How do you cover a long, greasy stretch of helices when charged and polar side chains are scattered along it? Nonpolar groups gain from being hidden from water, but they have to fit, and any charge buried with them needs a partner. That is the problem posed by this site on an ESAT-6-like protein from Actinomycetes.

The target sequence: MRYEVDSVEVTQTAVRMRATIAAVEAEVSSMMGQLTALQSSWSGAASSAFAALAQEWKATQTQVETNLTNITEALDQVASEYASVEDLAVQTFSGS

The starting binder, a minibinder of 83 residues: DDDDDDDDDDDDREDRRERLRELARELIRLAEREVRIWVRMQREAFLRFLLELREEARRDSDADPRAIDEIDDLIRRARRALR

This is the structural model for those sequences.
Amino acid sequence: MRYEVDSVEVTQTAVRMRATIAAVEAEVSSMMGQLTALQSSWSGAASSAFAALAQEWKATQTQVETNLTNITEALDQVASEYASVEDLAVQTFSGS
Amino acid sequence: DDDDDDDDDDDDREDRRERLRELARELIRLAEREVRIWVRMQREAFLRFLLELREEARRDSDADPRAIDEIDDLIRRARRALR
């Protein structure tokens, strides 16, 4: 008993993926805001370290987000091709 | 013996559907694995950032002790929220 992967499952995967990314990004953004509010409480050395570490972290975030965007776009494209193949099959049965 | 050319077209469509199904399965597995890896990487990178910042604050003799407590709160939050 095996059911078929369909465009709904592909679409739901993309939705779950985007929701997970958004939740993690929102949590990290909130924590970064708290760190920025603390920055005035540190001396020059600690403040400079924060700025350097934050910039390195931000650059890493941008690269990783690009990879995930490529995967979500691939999911969307597969869902579209899946629907197109299903439409062609329906037309074939109807036109016979 | 008769010529059954039309049956070959139906087989080709079925083969395309099967190949698309396999692609979809593999892409779903990839997507779920990559998101899980990404979440783990975010947690580990942000925790390392916080731990390094805490060490810099500890080395700063002028640092407000409350700043270290706030960083400790954020470390606990990051462990809880990014699991």

Nobody has made or tested these binders; every structure and outcome here is computed. The binder lays a long first helix along the site, then turns through a loop into a second helix. In each round, a script mutates the best design so far, called the template, and the variant is compared with it.

Is predicted binding enhanced by L27F with Q42R? No, it is diminished, and the starting design remains the template. In the binder's first helix, L27 touches target A74, L75 and V78, whereas phenylalanine reaches only V78. Binder R42 keeps glutamine's hydrogen bond to target Q61 and adds a salt bridge to E25. A flat ring may fit poorly where a branched leucine sat, and the new charge pair does not rescue the variant.

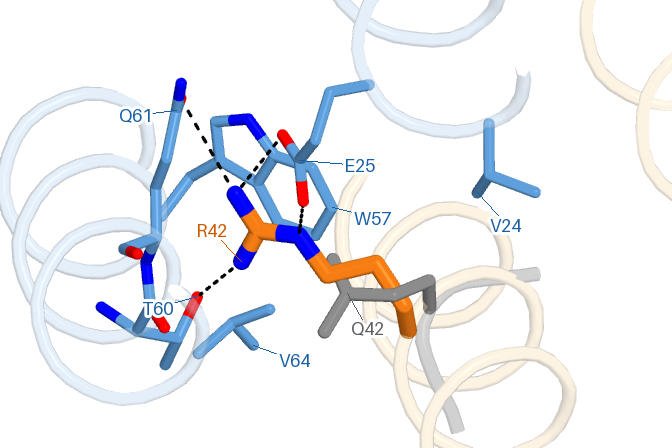
Q42R near target V24, E25, W57 and Q61, with the old side chain gray, the new one orange and target residues blue. Here and below, any dashes link polar atoms that lie close in one sampled model; the description keeps to bonds found in a majority of the models.

What is the verdict on I28T with V39D? Strongly detrimental, by prediction. Binder I28 spans target E9, V10 and T13, but the smaller threonine retains only T13. Binder V39 only grazes target T20 and V24, and aspartate puts a charge beside that nonpolar V24. Either the lost coverage or the cost of stripping water from a carboxylate could be responsible.

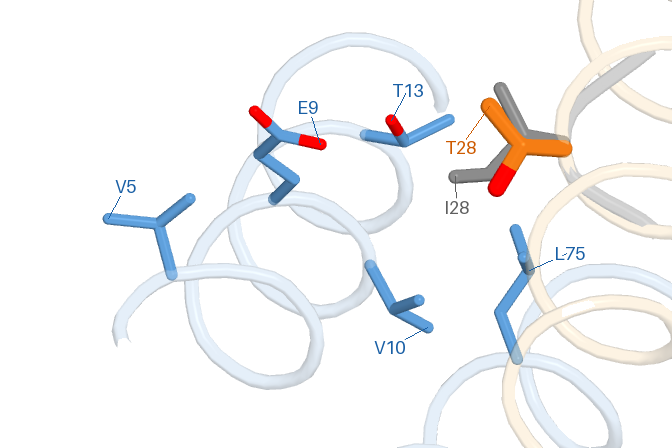
I28T beside target E9, V10 and T13.

If we swap in E34F and A45V, is the binder expected to hold on any differently? Yes, it loses much of its hold. Binder F34 extends glutamate's contact with target I71 to N67 and L68, while V45 only brushes the target W57 that alanine rested against. The contacts do not readily explain so large a loss, but touching more residues evidently guarantees nothing.

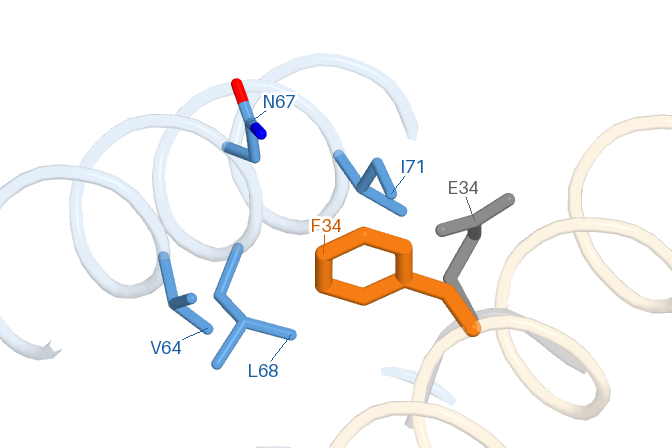
E34F among target V64, N67, L68 and I71.

Do R16G and L27Y impair predicted binding? Yes, it is impaired. Binder R16 hardly reaches target V85, so glycine forfeits little contact, though it generally destabilizes a helix. Binder Y27 keeps target A74 and V78 but misses L75. Both aromatic replacements of L27 lose that contact, suggesting that leucine's shape suits this patch better.

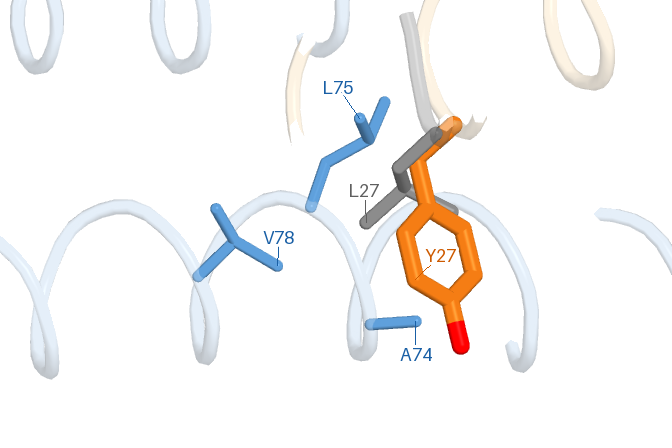
L27Y against target A74, L75 and V78.

Is modelled binding enhanced by R21D with A57V? Yes, it is enhanced, and this variant becomes the template. Binder position 21 trades a salt bridge with target E4 for hydrogen bonding to target Y82, which also gains a hydrogen bond from the backbone of binder L20. Near the end of the first helix, V57 reaches target A46, where alanine had no lasting partner. Securing the tyrosine and adding nonpolar contact could both help; the pair does not tell us which matters more.

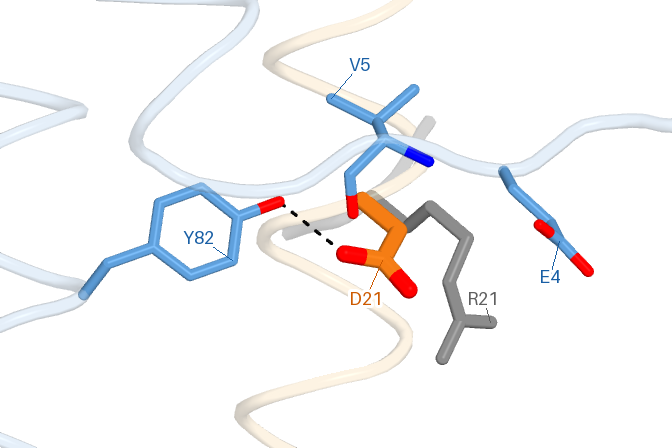
R21D with target E4, V5 and Y82.

How do A24M and E34A fare? They are predicted to be very detrimental. Binder A24 sits against target Y82, and methionine spreads onto V5, D6, V10 and V78 as well. Meanwhile, binder L20 loses its hydrogen bond to Y82 and its contact with E81, so the extra bulk may be prying the helices apart. Binder A34 also keeps only a faint touch of the target I71 that glutamate leaned on.

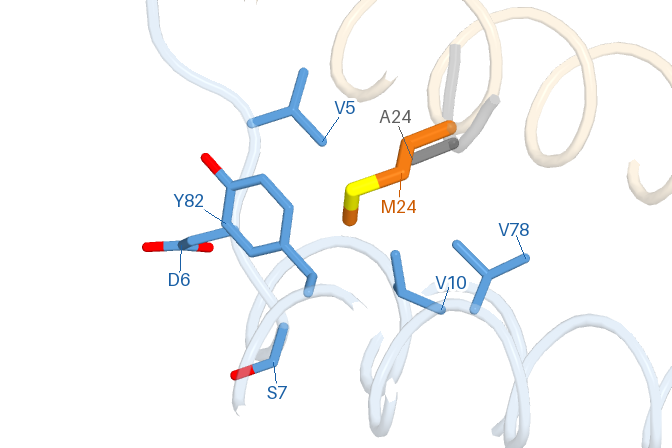
A24M among target V5, D6, V10, V78 and Y82.

With I28N and V35A swapped in, does the modelled grip change? Yes, it weakens greatly. Binder N28 hydrogen-bonds to target T13 but gives up E9 and V10, just as threonine did. Binder A35 keeps target M17 and loses T20. Both polar replacements of I28 occur in much poorer variants, which suggests that a hydrogen bond is a poor substitute for isoleucine's nonpolar reach.

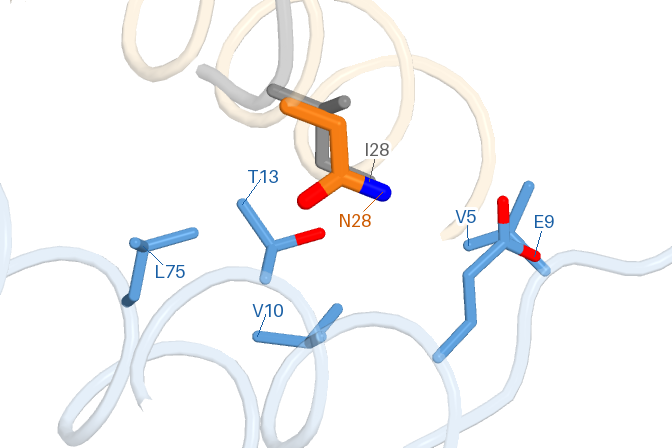
I28N near target E9, V10 and T13.

Do A24F and L82D impair binding in the model? Yes, severely. Binder F24 meets target V5, V10 and V78 but leaves Y82, and binder I28 loses target V10. Again, a larger residue at 24 seems to disturb its neighbors. In the second helix, however, D82 also abandons leucine's contacts with target E27, V28 and M31, perhaps repelled by E27, so either mutation could do the damage.

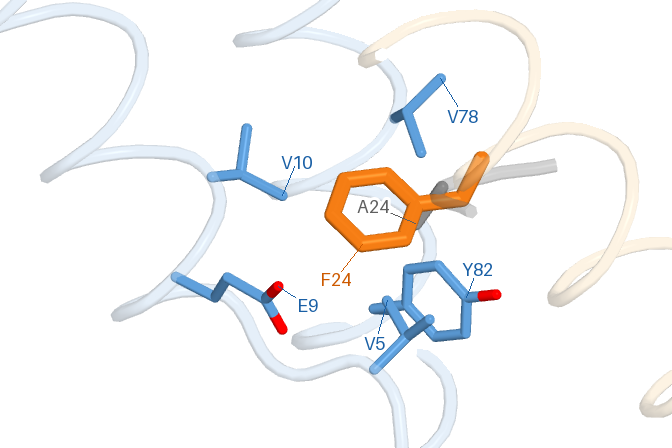
A24F among target V5, V10, V78 and Y82.

Is predicted binding enhanced by W38L with Q42L? Yes, and both mutations join the template. Binder W38 stretches across target I21, V24, E25, V64 and L68; leucine settles on V64, N67 and L68. One helical turn along, binder L42 gives up the hydrogen bond to target Q61 and touches I21, V24, W57 and V64. Binder V39 and R43 now contact target V24, and binder M41 contacts V64. Two leucines seem to share this hydrophobic stretch better than a bulky ring and a polar amide.

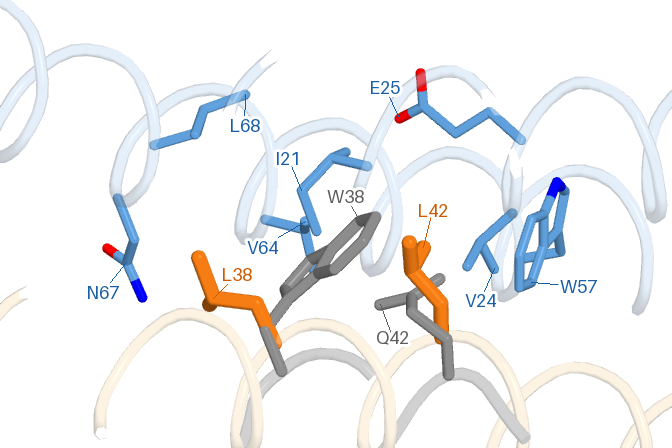
W38L and Q42L facing target I21, V24, W57, V64 and L68.

What is the verdict on V35A with E52G? Neutral in the prediction, so the template stands. Binder A35 again keeps target M17 and loses T20. Binder G52 nearly lets go of target L53, but removes a negative charge near target E56, so loss and relief may cancel. Tolerance of V35A here points toward I28N as the earlier culprit, although the template has since changed.

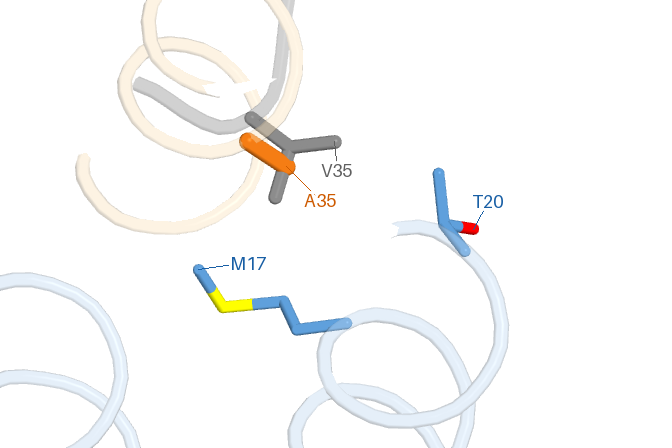
V35A next to target M17 and T20.

If we swap in A31Y and F46W, is the predicted hold any different? Yes, it is far weaker. Binder Y31 adds target I71, A74 and L75 to alanine's contact with M17, while binder L27 loses A74 and L75. Binder W46 keeps phenylalanine's partners, target V28, M31, M32 and W57, and adds L35. The tyrosine appears to crowd out a well-fitted neighbor, though the tryptophan may also be too large.

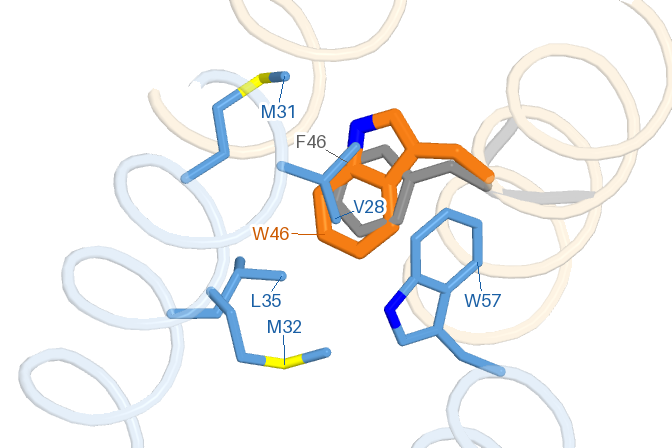
F46W among target V28, M31, M32, L35 and W57.

Do D10S and A63P impair computed binding? No, it is left intact, and with no gain the template is unchanged. Binder position 10 has no lasting target partner as either residue. In the binder's loop, P63 loses alanine's contact with target W42; binder A67 loses W42 too, and D64 loses a backbone hydrogen bond to target S41. These loop-side contacts appear to be dispensable.

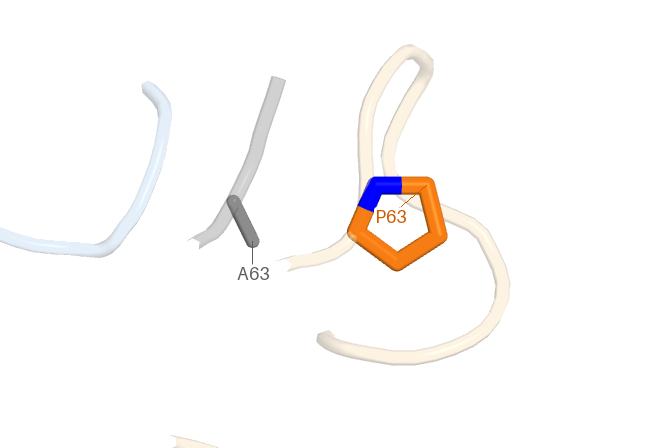
A63P, with the old binder laid onto the new pose and no target residue near enough to draw.

Is modelled binding enhanced by R13H with E52D? No, it is essentially unaltered, and neither is kept. Binder R13 lies against target L88, which histidine only skims. Binder D52 retains target L53, and its shorter side chain no longer sits close to target E56. Both positions seem forgiving.

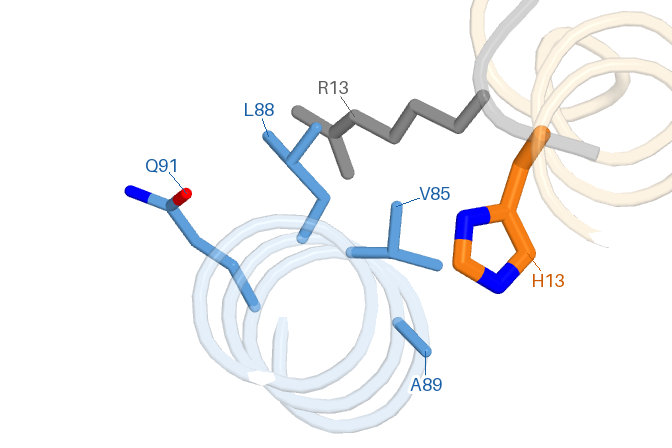
R13H near target V85, L88, A89 and Q91.

And the verdict on V35I with F46M? Predicted to be neutral, leaving the template in place. Binder I35 adds target I21 to M17 and T20, while binder M46 keeps target V28, M31 and W57 but loses M32. Both mutations preserve hydrophobic character, and a small gain may offset a small loss.

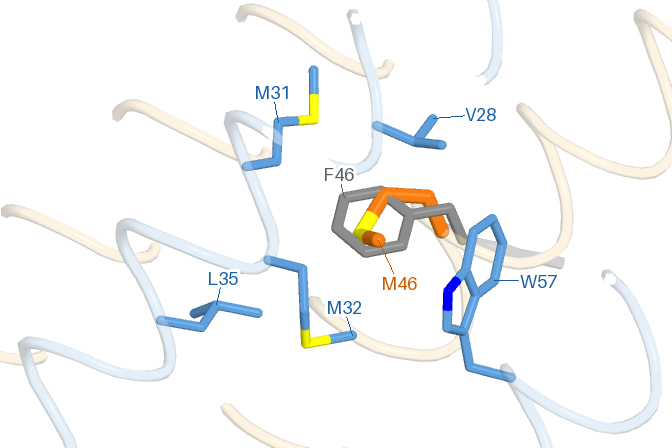
F46M facing target V28, M31, M32 and W57.

With L50R and E70K swapped in, is the binder expected to hold on differently? Yes, much more poorly. Binder L50 covers target L35, whereas arginine finds no stable partner. In the second helix, K70 touches target L38 as glutamate did. Contacts also slip farther away, with binder L38 losing target L68 and binder L42 losing I21. Replacing a hydrophobic contact with a charge is the likelier cause, but the charge reversal at 70 is not tested alone.

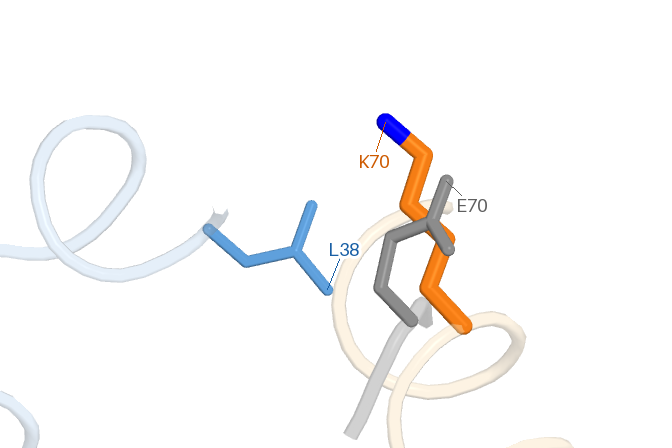
E70K beside target L38.

Do R16A and R77Y impair predicted binding? No, it stays about the same, and they are not adopted. Binder A16 gives up only a glancing contact with target V85. Binder Y77 preserves arginine's contact with target M31 and adds a hydrogen bond to E27, which, being near the edge of the site, may offer little over bonding to water.

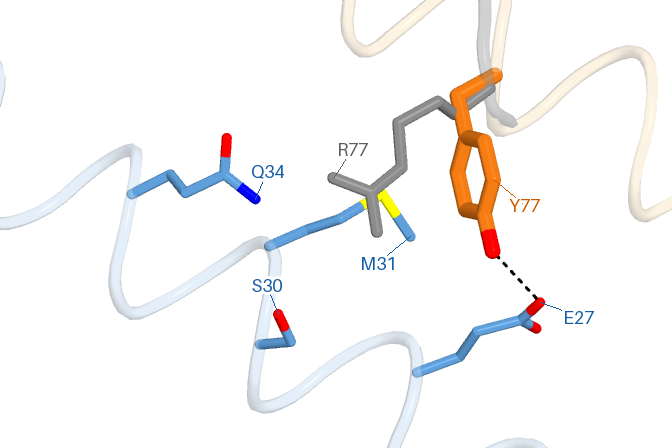
R77Y with target E27, S30, M31 and Q34.

The best design overall carries R21D, W38L, Q42L and A57V. It is predicted to bind far better than the start, and its interface is modelled with confidence.

Its sequence: DDDDDDDDDDDDREDRRERLDELARELIRLAEREVRILVRMLREAFLRFLLELREEVRRDSDADPRAIDEIDDLIRRARRALR

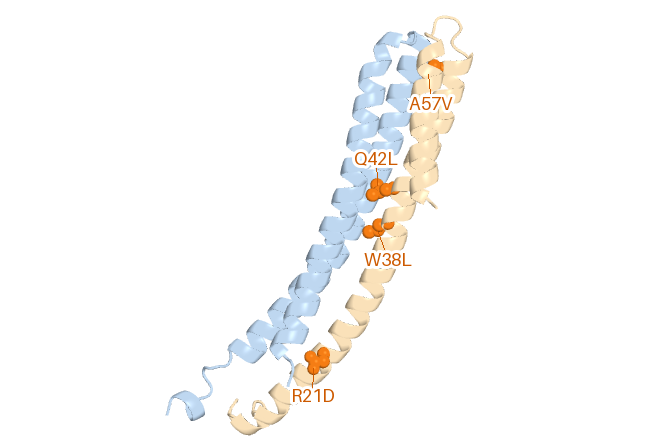
The final complex, with the target pale blue, the binder pale orange and the side chains that differ from the start as orange spheres.

So what does this target want? Since mutations come in pairs, single-position preferences are inferences, but the predictions favor a continuous hydrophobic stripe of well-fitted side chains. On the binder, that means leucine at 27 against target A74, L75 and V78, isoleucine at 28 over target V10 and T13, and leucines at 38 and 42 between target I21, V24, W57, V64 and L68. Phenylalanine or methionine at 46 covers target V28 and M31, and F49, L50 and L53 continue the stripe over target L35 and F50. The favored design also pairs binder D21 with target Y82 and places V57 against target W42.

The predictions favor keeping binder 24 and 31 small and leaving E34 beside target I71. They disfavor rings at 27, polar residues at 28, and new charges at 39, 50 or 82. Binder 10, 13, 52, 63 and 77 appear tolerant, as does 35 among small or branched nonpolar residues. Above all, they warn against bulk that wins contacts for one residue while costing its neighbors theirs.